Substitutions in an antibody Fv against a Sphingomonadales cupin domain-containing protein

The starting design is an antibody Fv that sits across several loops of a cupin domain-containing protein from Sphingomonadales, reaching nearby strands and a helical segment.

Target: MARDVYDLETCPLHLGLGAQALVQPPFTGMEWYESYAARTAKDGAEGRLVTIHRFSESWDSWEMHPLGDEVVLCLSGAITLHQENADGSTSVVTLGPHEYAVNPPGTWHTADVAGEAAVLFITAGAGTEHRPRKAAEA

Starting design: VH: QVQLVQSGAEVKKPGSSVKVSCKASGYTFSKKLLHWVRQAPGQGLEWMGIIFPRLDWTYYNQRFKGRVTITADESTSTAYMELSSLRSEDTAVYYCARMDINYYKETYWGQGTLVTVSS VL: DIVMTQTPLSLSVTPGQPASISCRSSQSLYFGRLGNLLHWYLQKPGQSPQLLIYKVSNRASGVPDRFSGSGSGTDFTLKISRVEAEDVGVYYCMQDFQSPVTFGQGTKLEIK

The two are predicted to dock like this:
């Protein structure tokens, strides 16, 4: 008998304590994160969320994940990741297919996308903060 | 090609229930969200809820307070929306729609099903 | 629930002239790296709604470039640079930033 198959673009995957891999309900907007946090509260800061997102434009915000590393893996297209270093400088890396980078805990990051990109994220998302990006008016 | 084909128009009495079907083809039914939206005559669009068939996972607009039940049958690639305790205000065209927050290019709507509730 | 308010509710336009429709949400639709989750639908007479613009400014497949969208946060605009007879119908803005998904009241576009 075949096992169930899921599309990561539709159903995120939670990696939980006890080496669990738990298929999540479809992402449906902001309240999904609140319910996810409640469903997975027992895993605390050690749980990781695996998602795929597609981008057709550069981000207009910075993000920071204080409680763990984030893996950013390009699946198709290209994405340019900007990471804010402890000394206030910004590291810039461009990822093509199958290339990845890591956002360490507390690292503010943003991204540029020239065309389209599909990107896989593995995120310890508890405590995530956002701030506006001061880009030139588009 | 993706198609969502809905059951035919229905006339119902107040207090009864209606079950509208939506048969999907052209994609893997169980792996995608399916939404239900209605439109009263001359009115705007009102979201009713969603189902993800693979997990039998549903989320409903609380405006309907348990009067709506959305189900799916993977073996026939068919979703159902049942609305109970019908009132004249439930007269509307009911649509199923495939929408994906991560990939809007795969957005498709059924042809609509008119449900008329009359005494 | 997020309330979506469209203006005007009715619009009568001479063919070839521009049209503009405003949509205001009761709270920000900005979703970080996913952008603003505001979309536009067109429902032509006797048809199901069809996606026109997604995430503010991205045209759906087959949508002519005379349609454009703009805005951010709580204020969004759909523009038609030159209205054609086939553009007749009701235009809805829609958010899926949070459940329940909500639509604006609709803007009926007619040819003068």
């Amino acid at each position: 008998m075949a096992r169930d198959v899921y599309d990561l673009e539709t159903c995120p995957l939670h990696l939980g304590l006890g080496a669990q891999a738990l298929v999540q309900p479809p992402f449906t907007g902001m309240e999904w994160y609140e319910s996810y946090a409640a469903r997975t509260a027992k895993d605390g800061a050690e749980g990781r969320l695996v998602t795929i997102h597609r981008f057709s434009e550069s981000w207009d915000s910075w993000e920071m994940h204080p409680l763990g590393d984030e893996v950013v893996l390009c699946l198709s297209g290209a994405i340019t990741l900007h990471q804010e270093n402890a000394d206030g400088s910004t590291s810039v890396v461009t990822l093509g297919p199958h290339e990845y980078a890591v956002n360490p805990p507390g690292t503010w990051h943003t991204a540029d996308v020239a065309g389209e990109a599909a990107v896989l994220f593995i995120t310890a998302g508890a405590g995530t903060e956002h701030r506006p990006r001061k880009a030139a008016e588009a | 090609q993706v198609q969502l084909v809905q059951s035919g128009a229905e006339v119902k009495k107040p207090g009864s229930s209606v079950k509208v079907s939506c048969k999907a083809s052209g994609y893997t039914f169980s792996k995608k969200l399916l939404h239900w939206v209605r439109q009263a005559p001359g009115q705007g669009l009102e979201w009713m809820g969603i189902i993800f068939p693979r997990l039998d996972w549903t989320y409903y607009n609380q405006r309907f307070k348990g009067r709506v039940t959305i189900t799916a049958d993977e073996s026939t690639s068919t979703a159902y929306m049942e609305l109970s305790s019908l009132r004249s205000e439930d007269t509307a065209v009911y649509y199923c729609a495939r929408m994906d927050i991560n990939y809007y290019k795969e957005t498709y709507w059924g042809q609509g099903t008119l449900v008329t509730v009359s005494s | 629930d997020i309330v979506m308010t469209q203006t005007p509710l009715s619009l009568s336009v001479t063919p070839g002239q521009p049209a503009s429709i405003s949509c205001r949400s009761s709270q920000s639709l900005y979703f970080g790296r996913l952008g603003n989750l505001l979309h536009w639908y067109l429902q032509k007479p006797g048809q199901s709604p069809q996606l026109l613009i997604y995430k503010v400014s991205n045209r759906a497949s087959g949508v002519p470039d005379r349609f454009s969208g703009s805005g951010s946060g709580t204020d969004f605009t759909l523009k038609i640079s030159r209205v054609e007879a086939e553009d007749v119908g009701v235009y809805y803005c829609m958010q899926d930033f949070q459940s329940p998904v909500t639509f604006g009241q609709g803007t009926k576009l007619e040819i003068k």

All structures here are computational estimates rather than measurements, as is every gain, loss or neutral effect. HC and LC mark heavy- and light-chain residues, numbered sequentially along each chain; residues without a chain label belong to the target.

CDR-H1 and CDR-H2 cover the target's loops around D4–C11 and P25–T28, while CDR-H3 reaches F27 and the strand bearing H53. LC R33 lies against F55, W59 and F121 and forms salt bridges with E63 and E70. CDR-L3 meets the helix at M30 and E31.

Round 1. HC K31L + HC Y103N ranks higher than the start and becomes the current lead. In CDR-H1, leucine keeps the lysine's contact with V5 and adds Y6, nonpolar surfaces that plausibly suit it. In CDR-H3, asparagine rests against target R54 as tyrosine did. Neither substitution is tested alone.

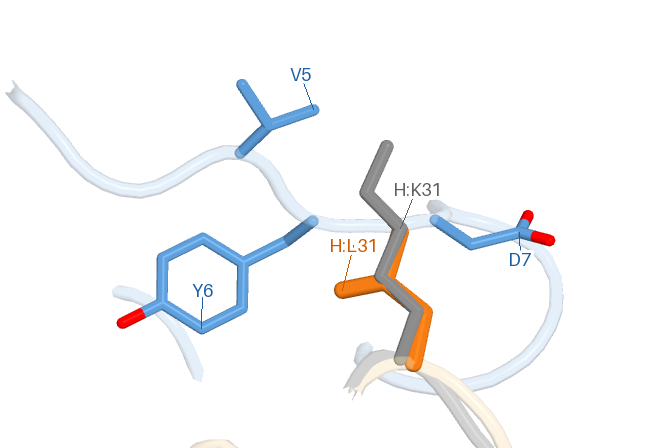
HC K31L beside V5, Y6 and D7, with the old side chain in gray, the new one in orange and target residues in blue. Here and below, any dashes link polar atoms that lie close in one sampled model; some don't hold up in repeat predictions, and the text doesn't count them.

Round 2. HC R54Y + LC Y30T is predicted to be neutral, so the lead stands. The CDR-H2 tyrosine retains arginine's hydrogen bond to the V5 backbone and trades contact with D4 for R3. The CDR-L1 threonine gives up hydrogen bonds to D60 and S61, and HC N102 loses its bond to H53. New links from HC E74 to R3 and LC N36 to D60 may compensate.

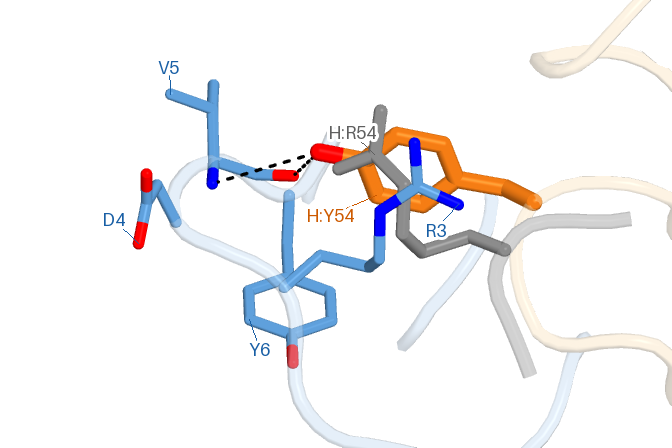
HC R54Y with target residues R3, D4, V5 and Y6.

Round 3. HC L33F + HC L55N + LC F97E comes out far behind in the prediction and is dropped. In the lead, these CDR-H1, CDR-H2 and CDR-L3 residues lay hydrophobic side chains against P26, Y6 and M30, respectively. The variant cannot be placed reliably on the target, so crowding or lost nonpolar packing is only a possible explanation.

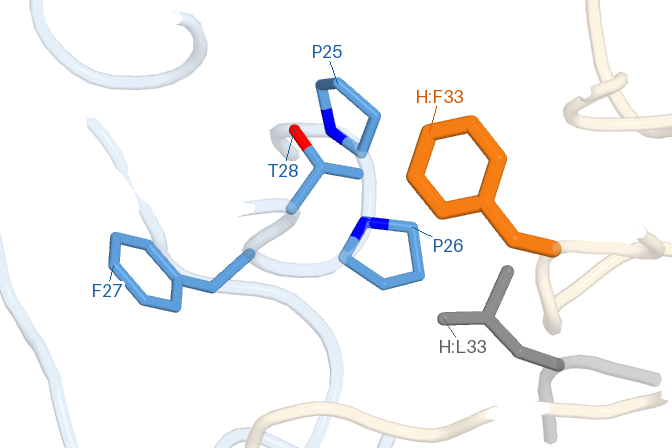
HC L33F with the target loop from P25 to T28.

Round 4. HC I50L + LC R33K + LC S99Y ranks level with the current lead and is not kept. The CDR-L1 lysine preserves arginine's aromatic neighbours and its salt bridge to E63, though not the one to E70. The CDR-L3 tyrosine exchanges hydrogen bonds with E31 for packing against T28, and the CDR-H2 leucine loses only a marginal contact with T28.

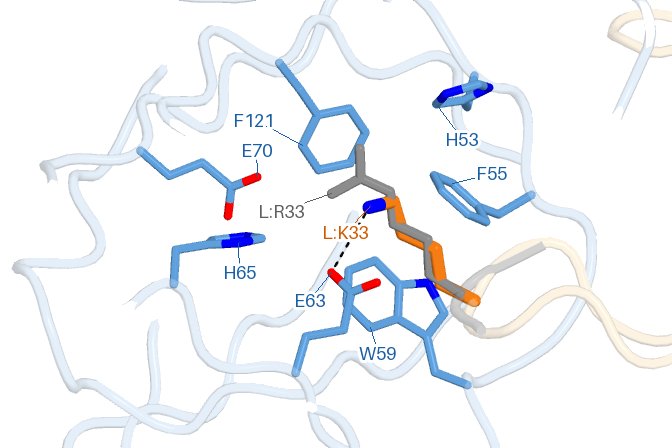
LC R33K among target residues including F55, W59, E63, E70 and F121.

Round 5. HC R54K + HC L55Y + LC R33Y is predicted to bind worse and is set aside. Both CDR-H2 replacements still touch Y6, with lysine swapping the V5 hydrogen bond for a salt bridge to D4. The LC tyrosine stays against F55 and W59 and bonds to H53, but forms no salt bridge with E63 or E70. Losing that charge is a plausible cause, although HC W57 also leaves P25.

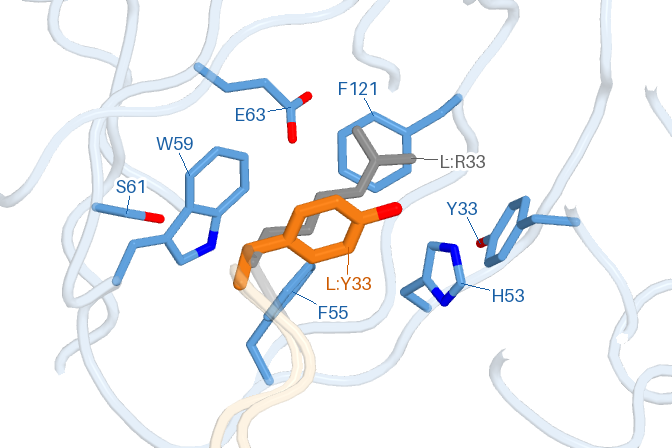
LC R33Y among target residues including H53, F55, W59 and E63.

Round 6. HC I50L + HC N102Q leaves the ranking essentially unchanged, and the lead stays. Leucine grazes T28 as isoleucine did. In CDR-H3, the longer glutamine keeps the hydrogen bond to H53 and leans on E9 instead of bonding to its backbone, suggesting that either amide fits.

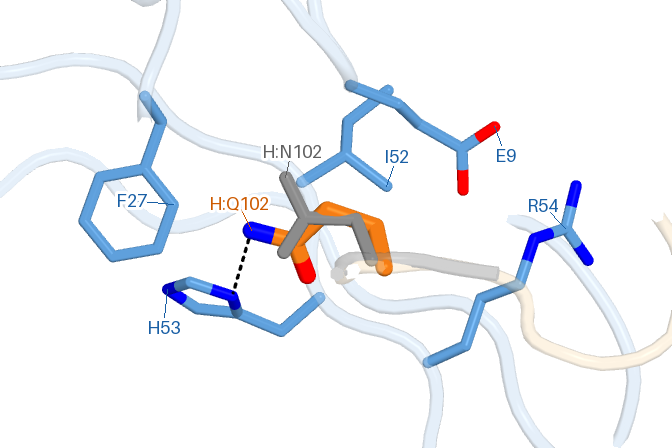
HC N102Q near target residues E9, I52 and H53.

Round 7. HC L33Y alone is predicted to be strongly deleterious and is rejected. Tyrosine still contacts P26, while HC L55 shifts from Y6 to P25. These modest changes do not fully explain so large a drop. Together with round 3, the result suggests that this CDR-H1 site has too little room for an aromatic ring.

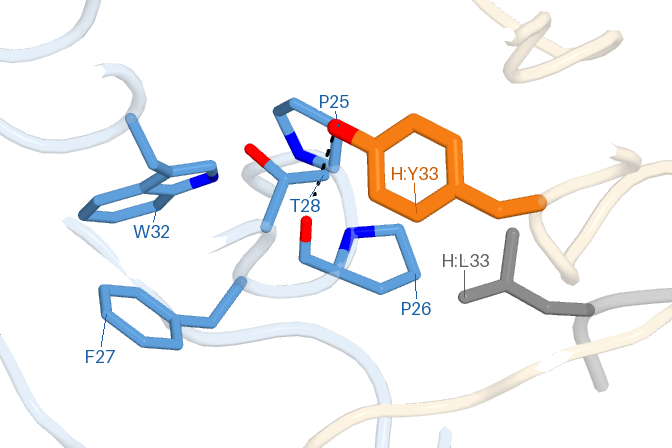
HC L33Y with target residues P25 to T28 and W32.

Round 8. HC F52H is predicted to bind better and joins the current lead. This CDR-H2 histidine keeps phenylalanine's contacts with C11 and P26 but releases T10. Around it, HC L31 now reaches D7, HC L33 reaches T10 and HC L55 reaches P26. The smaller, more polar ring may let its neighbours settle closer to the target.

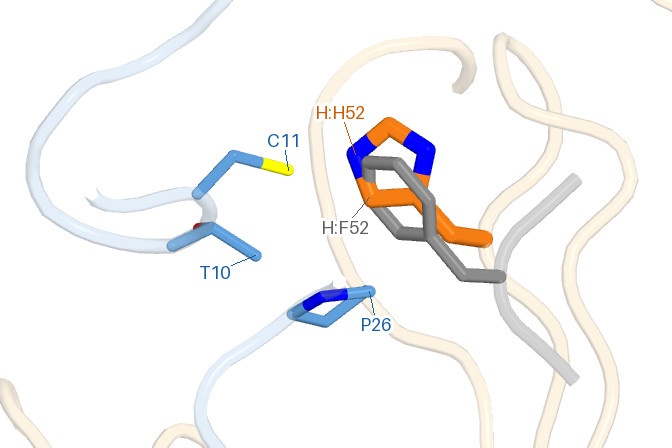
HC F52H beside target residues T10, C11 and P26.

Round 9. HC L55V + LC Y54H + LC N58Y ranks lower and is not carried forward. Valine retains Y6 and P26 and adds C11, while the framework histidine loses a faint contact with S56. In CDR-L2, asparagine bonded to S56 and E57, whereas tyrosine engages only E57. Leaving S56 may matter, as may the separation of HC L33 from T10, but the cause is unresolved.

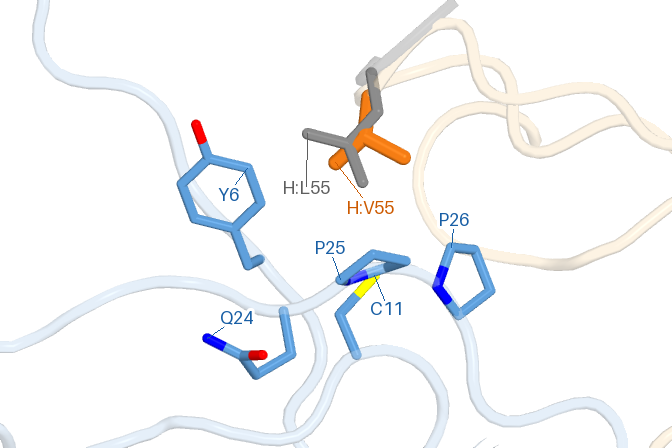
HC L55V with target residues Y6, C11 and Q24 to P26.

Round 10. LC F31L + LC S99L + LC V101Y comes out ahead in the prediction, and all three enter the current lead. The CDR-L1 leucine holds phenylalanine's contacts with M30 and target Y33 and adds G29. In CDR-L3, LC L99 loses serine's side-chain hydrogen bond to E31, keeps the backbone one, and packs against T28 and E31. LC Y101 bonds to the T28 backbone, where valine made no lasting contact. Fuller coverage of this stretch may explain the joint gain.

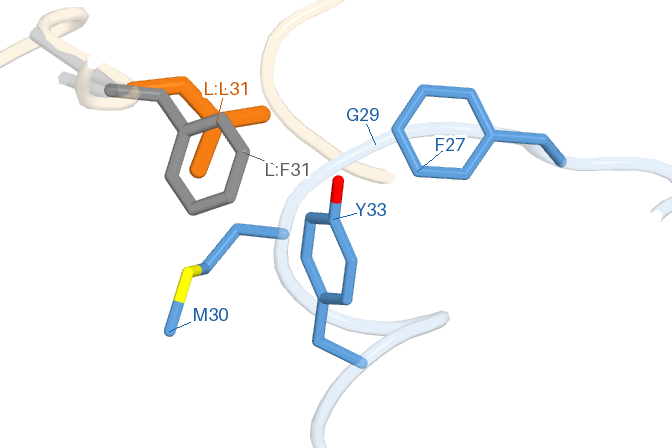
LC F31L with target residues F27, G29, M30 and Y33.

Round 11. HC R54I + LC Y30H + LC Q98H is expected neither to help nor to hurt, and is not adopted. Isoleucine lies against D4 and Y6 without arginine's bond to V5. LC H30 bonds to D60 but not S61, and LC H98 in CDR-L3 firms up a glancing contact with E31. The lost hydrogen bonds appear dispensable in this combination.

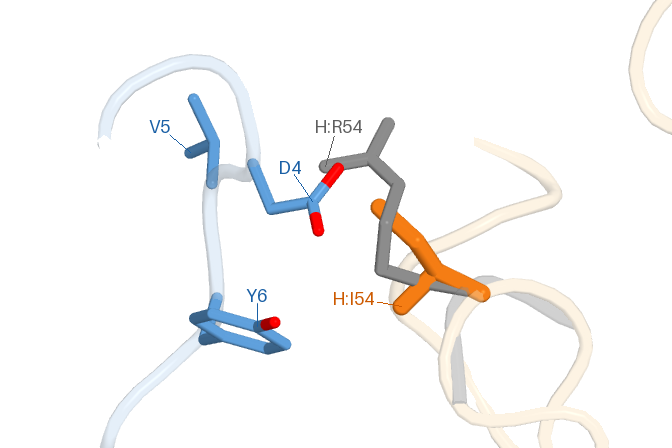
HC R54I beside target residues D4, V5 and Y6.

Round 12. With HC L55F + LC D96N, the prediction is about even and the lead is retained. Phenylalanine extends leucine's footprint on Y6 and P26 to C11, V23, Q24 and P25. That may be offset as HC W57 loses P25 and LC N58 loses its bond to E57. The CDR-L3 asparagine, like the aspartate, only brushes T28 and G29.

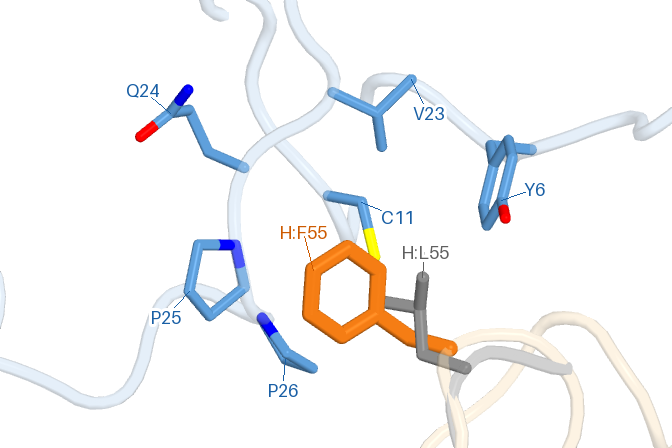
HC L55F with target residues Y6, C11 and V23 to P26.

Round 13. LC Y30S + LC Q98E ranks alongside the current lead without replacing it. The short serine loses tyrosine's hydrogen bonds to D60 and S61, and glutamate remains at the fringe of T28 and E31. Neither position appears decisive.

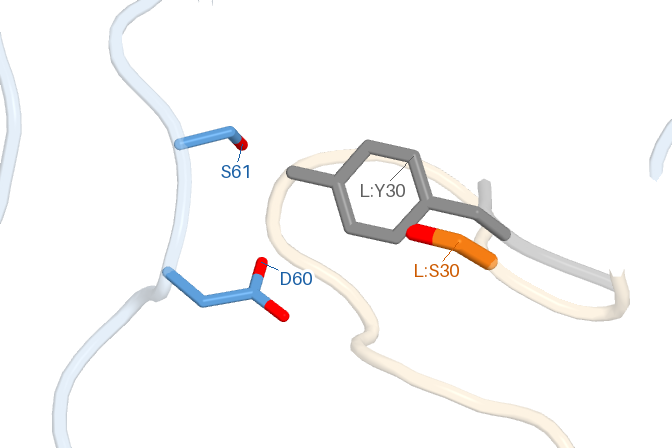
LC Y30S with target residues D60 and S61.

Round 14. HC D100Q + LC Y30S + LC Q98E is also predicted to be neutral and is left out. The LC pair behaves as before. In CDR-H3, glutamine bonds to T10 where aspartate had no stable partner, and HC L31 and HC N102 gain bonds to T10 and the I52 backbone, respectively. These additions bring no evident advantage.

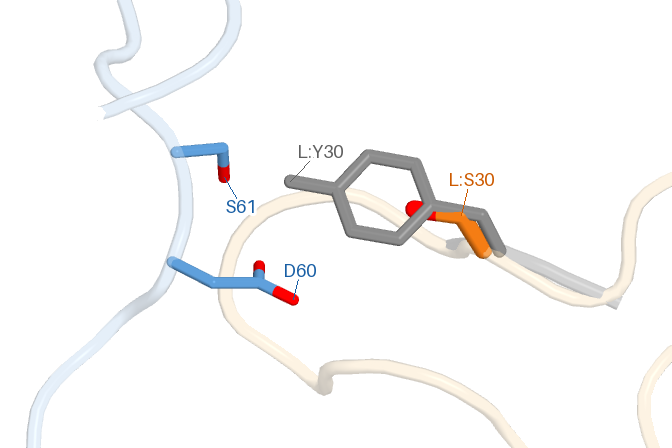
LC Y30S shown beside D60 and S61 of the target.

Round 15. HC N103D + LC F97Y makes little difference to the ranking, so the lead holds. Aspartate gives up packing against target R54 and brings a negative charge near E9, perhaps balanced by new hydrogen bonds from HC D100 and HC N102. Tyrosine reproduces phenylalanine's packing and backbone hydrogen bond with M30.

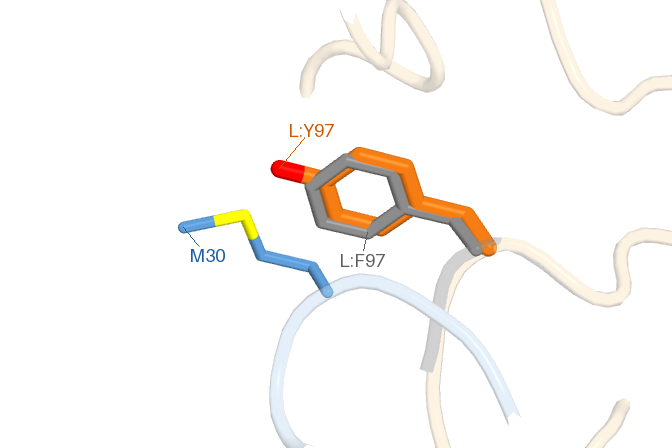
LC F97Y beside target residue M30.

Round 16. LC Y30S alone comes out even in the prediction and is not taken up. The contacts with D60 and S61 disappear again, now with no accompanying substitution to mask a cost. They therefore seem to contribute little overall.

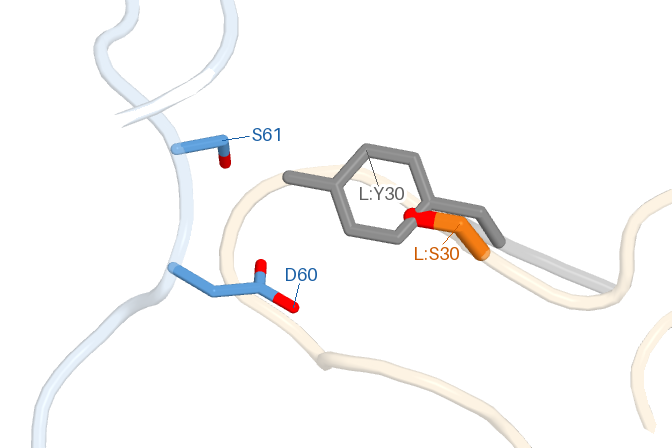
Target residues D60 and S61 near LC Y30S.

Round 17. HC I101T is predicted to bind about as well as the current lead, which stays. Threonine replaces this CDR-H3 isoleucine's packing against F27 and T28 with a hydrogen bond to the F27 backbone, and HC N102 rearranges its contacts around E9, I52 and H53. Polar contacts may make up for the lost nonpolar surface.

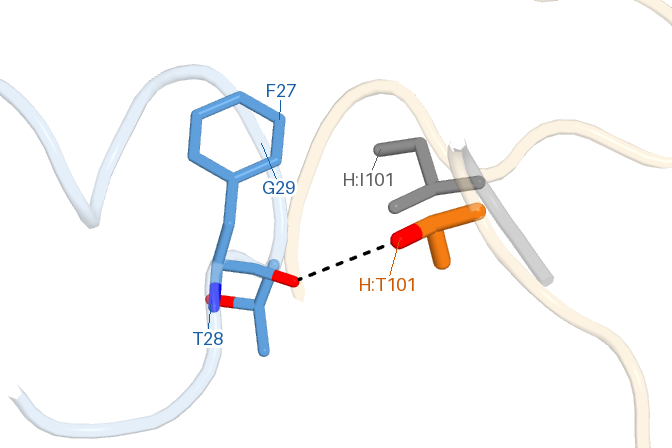
HC I101T with target residues F27, T28 and G29.

The best design overall is the lead from round 10, carrying HC K31L + HC F52H + HC Y103N + LC F31L + LC S99L + LC V101Y. It ranks far higher than the start, and its interface is predicted with confidence.

Final design: VH: QVQLVQSGAEVKKPGSSVKVSCKASGYTFSLKLLHWVRQAPGQGLEWMGIIHPRLDWTYYNQRFKGRVTITADESTSTAYMELSSLRSEDTAVYYCARMDINNYKETYWGQGTLVTVSS VL: DIVMTQTPLSLSVTPGQPASISCRSSQSLYLGRLGNLLHWYLQKPGQSPQLLIYKVSNRASGVPDRFSGSGSGTDFTLKISRVEAEDVGVYYCMQDFQLPYTFGQGTKLEIK

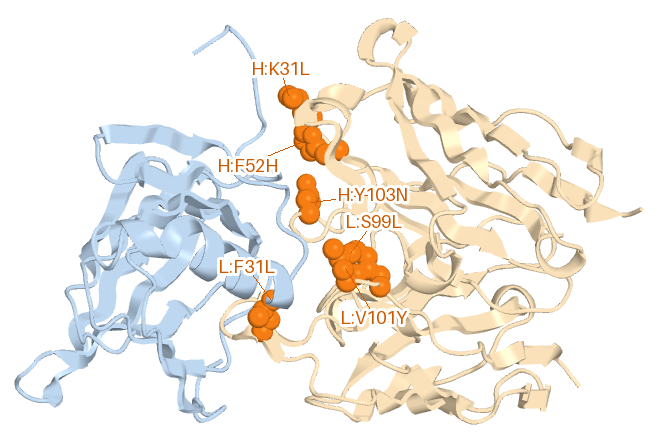
The final complex, with the target in pale blue, the binder in pale orange and side chains that differ from the start as orange spheres.

The predictions favor compact side chains against the target's V5–C11 and P26 loops: leucine at HC 33 and histidine at HC 52, each supported by a single substitution, and leucine at HC 31, which arrives together with HC N103. Along target T28–Y33, they favor LC L31, LC L99 and LC Y101 as a set, with phenylalanine or tyrosine at LC 97 against M30. The aromatic, acidic site around W59 and E63 appears to want a positive charge at LC 33.

LC 30 tolerates small polar residues, HC 54 accepts varied side chains, and extra contacts alone do not ensure a higher rank. The clearest thing to avoid is an aromatic ring at HC 33. Removing the charge at LC 33, placing an acid at LC 97 or asparagine at HC 55, and disturbing the contacts with S56 are also suspect, though each is seen only alongside other substitutions.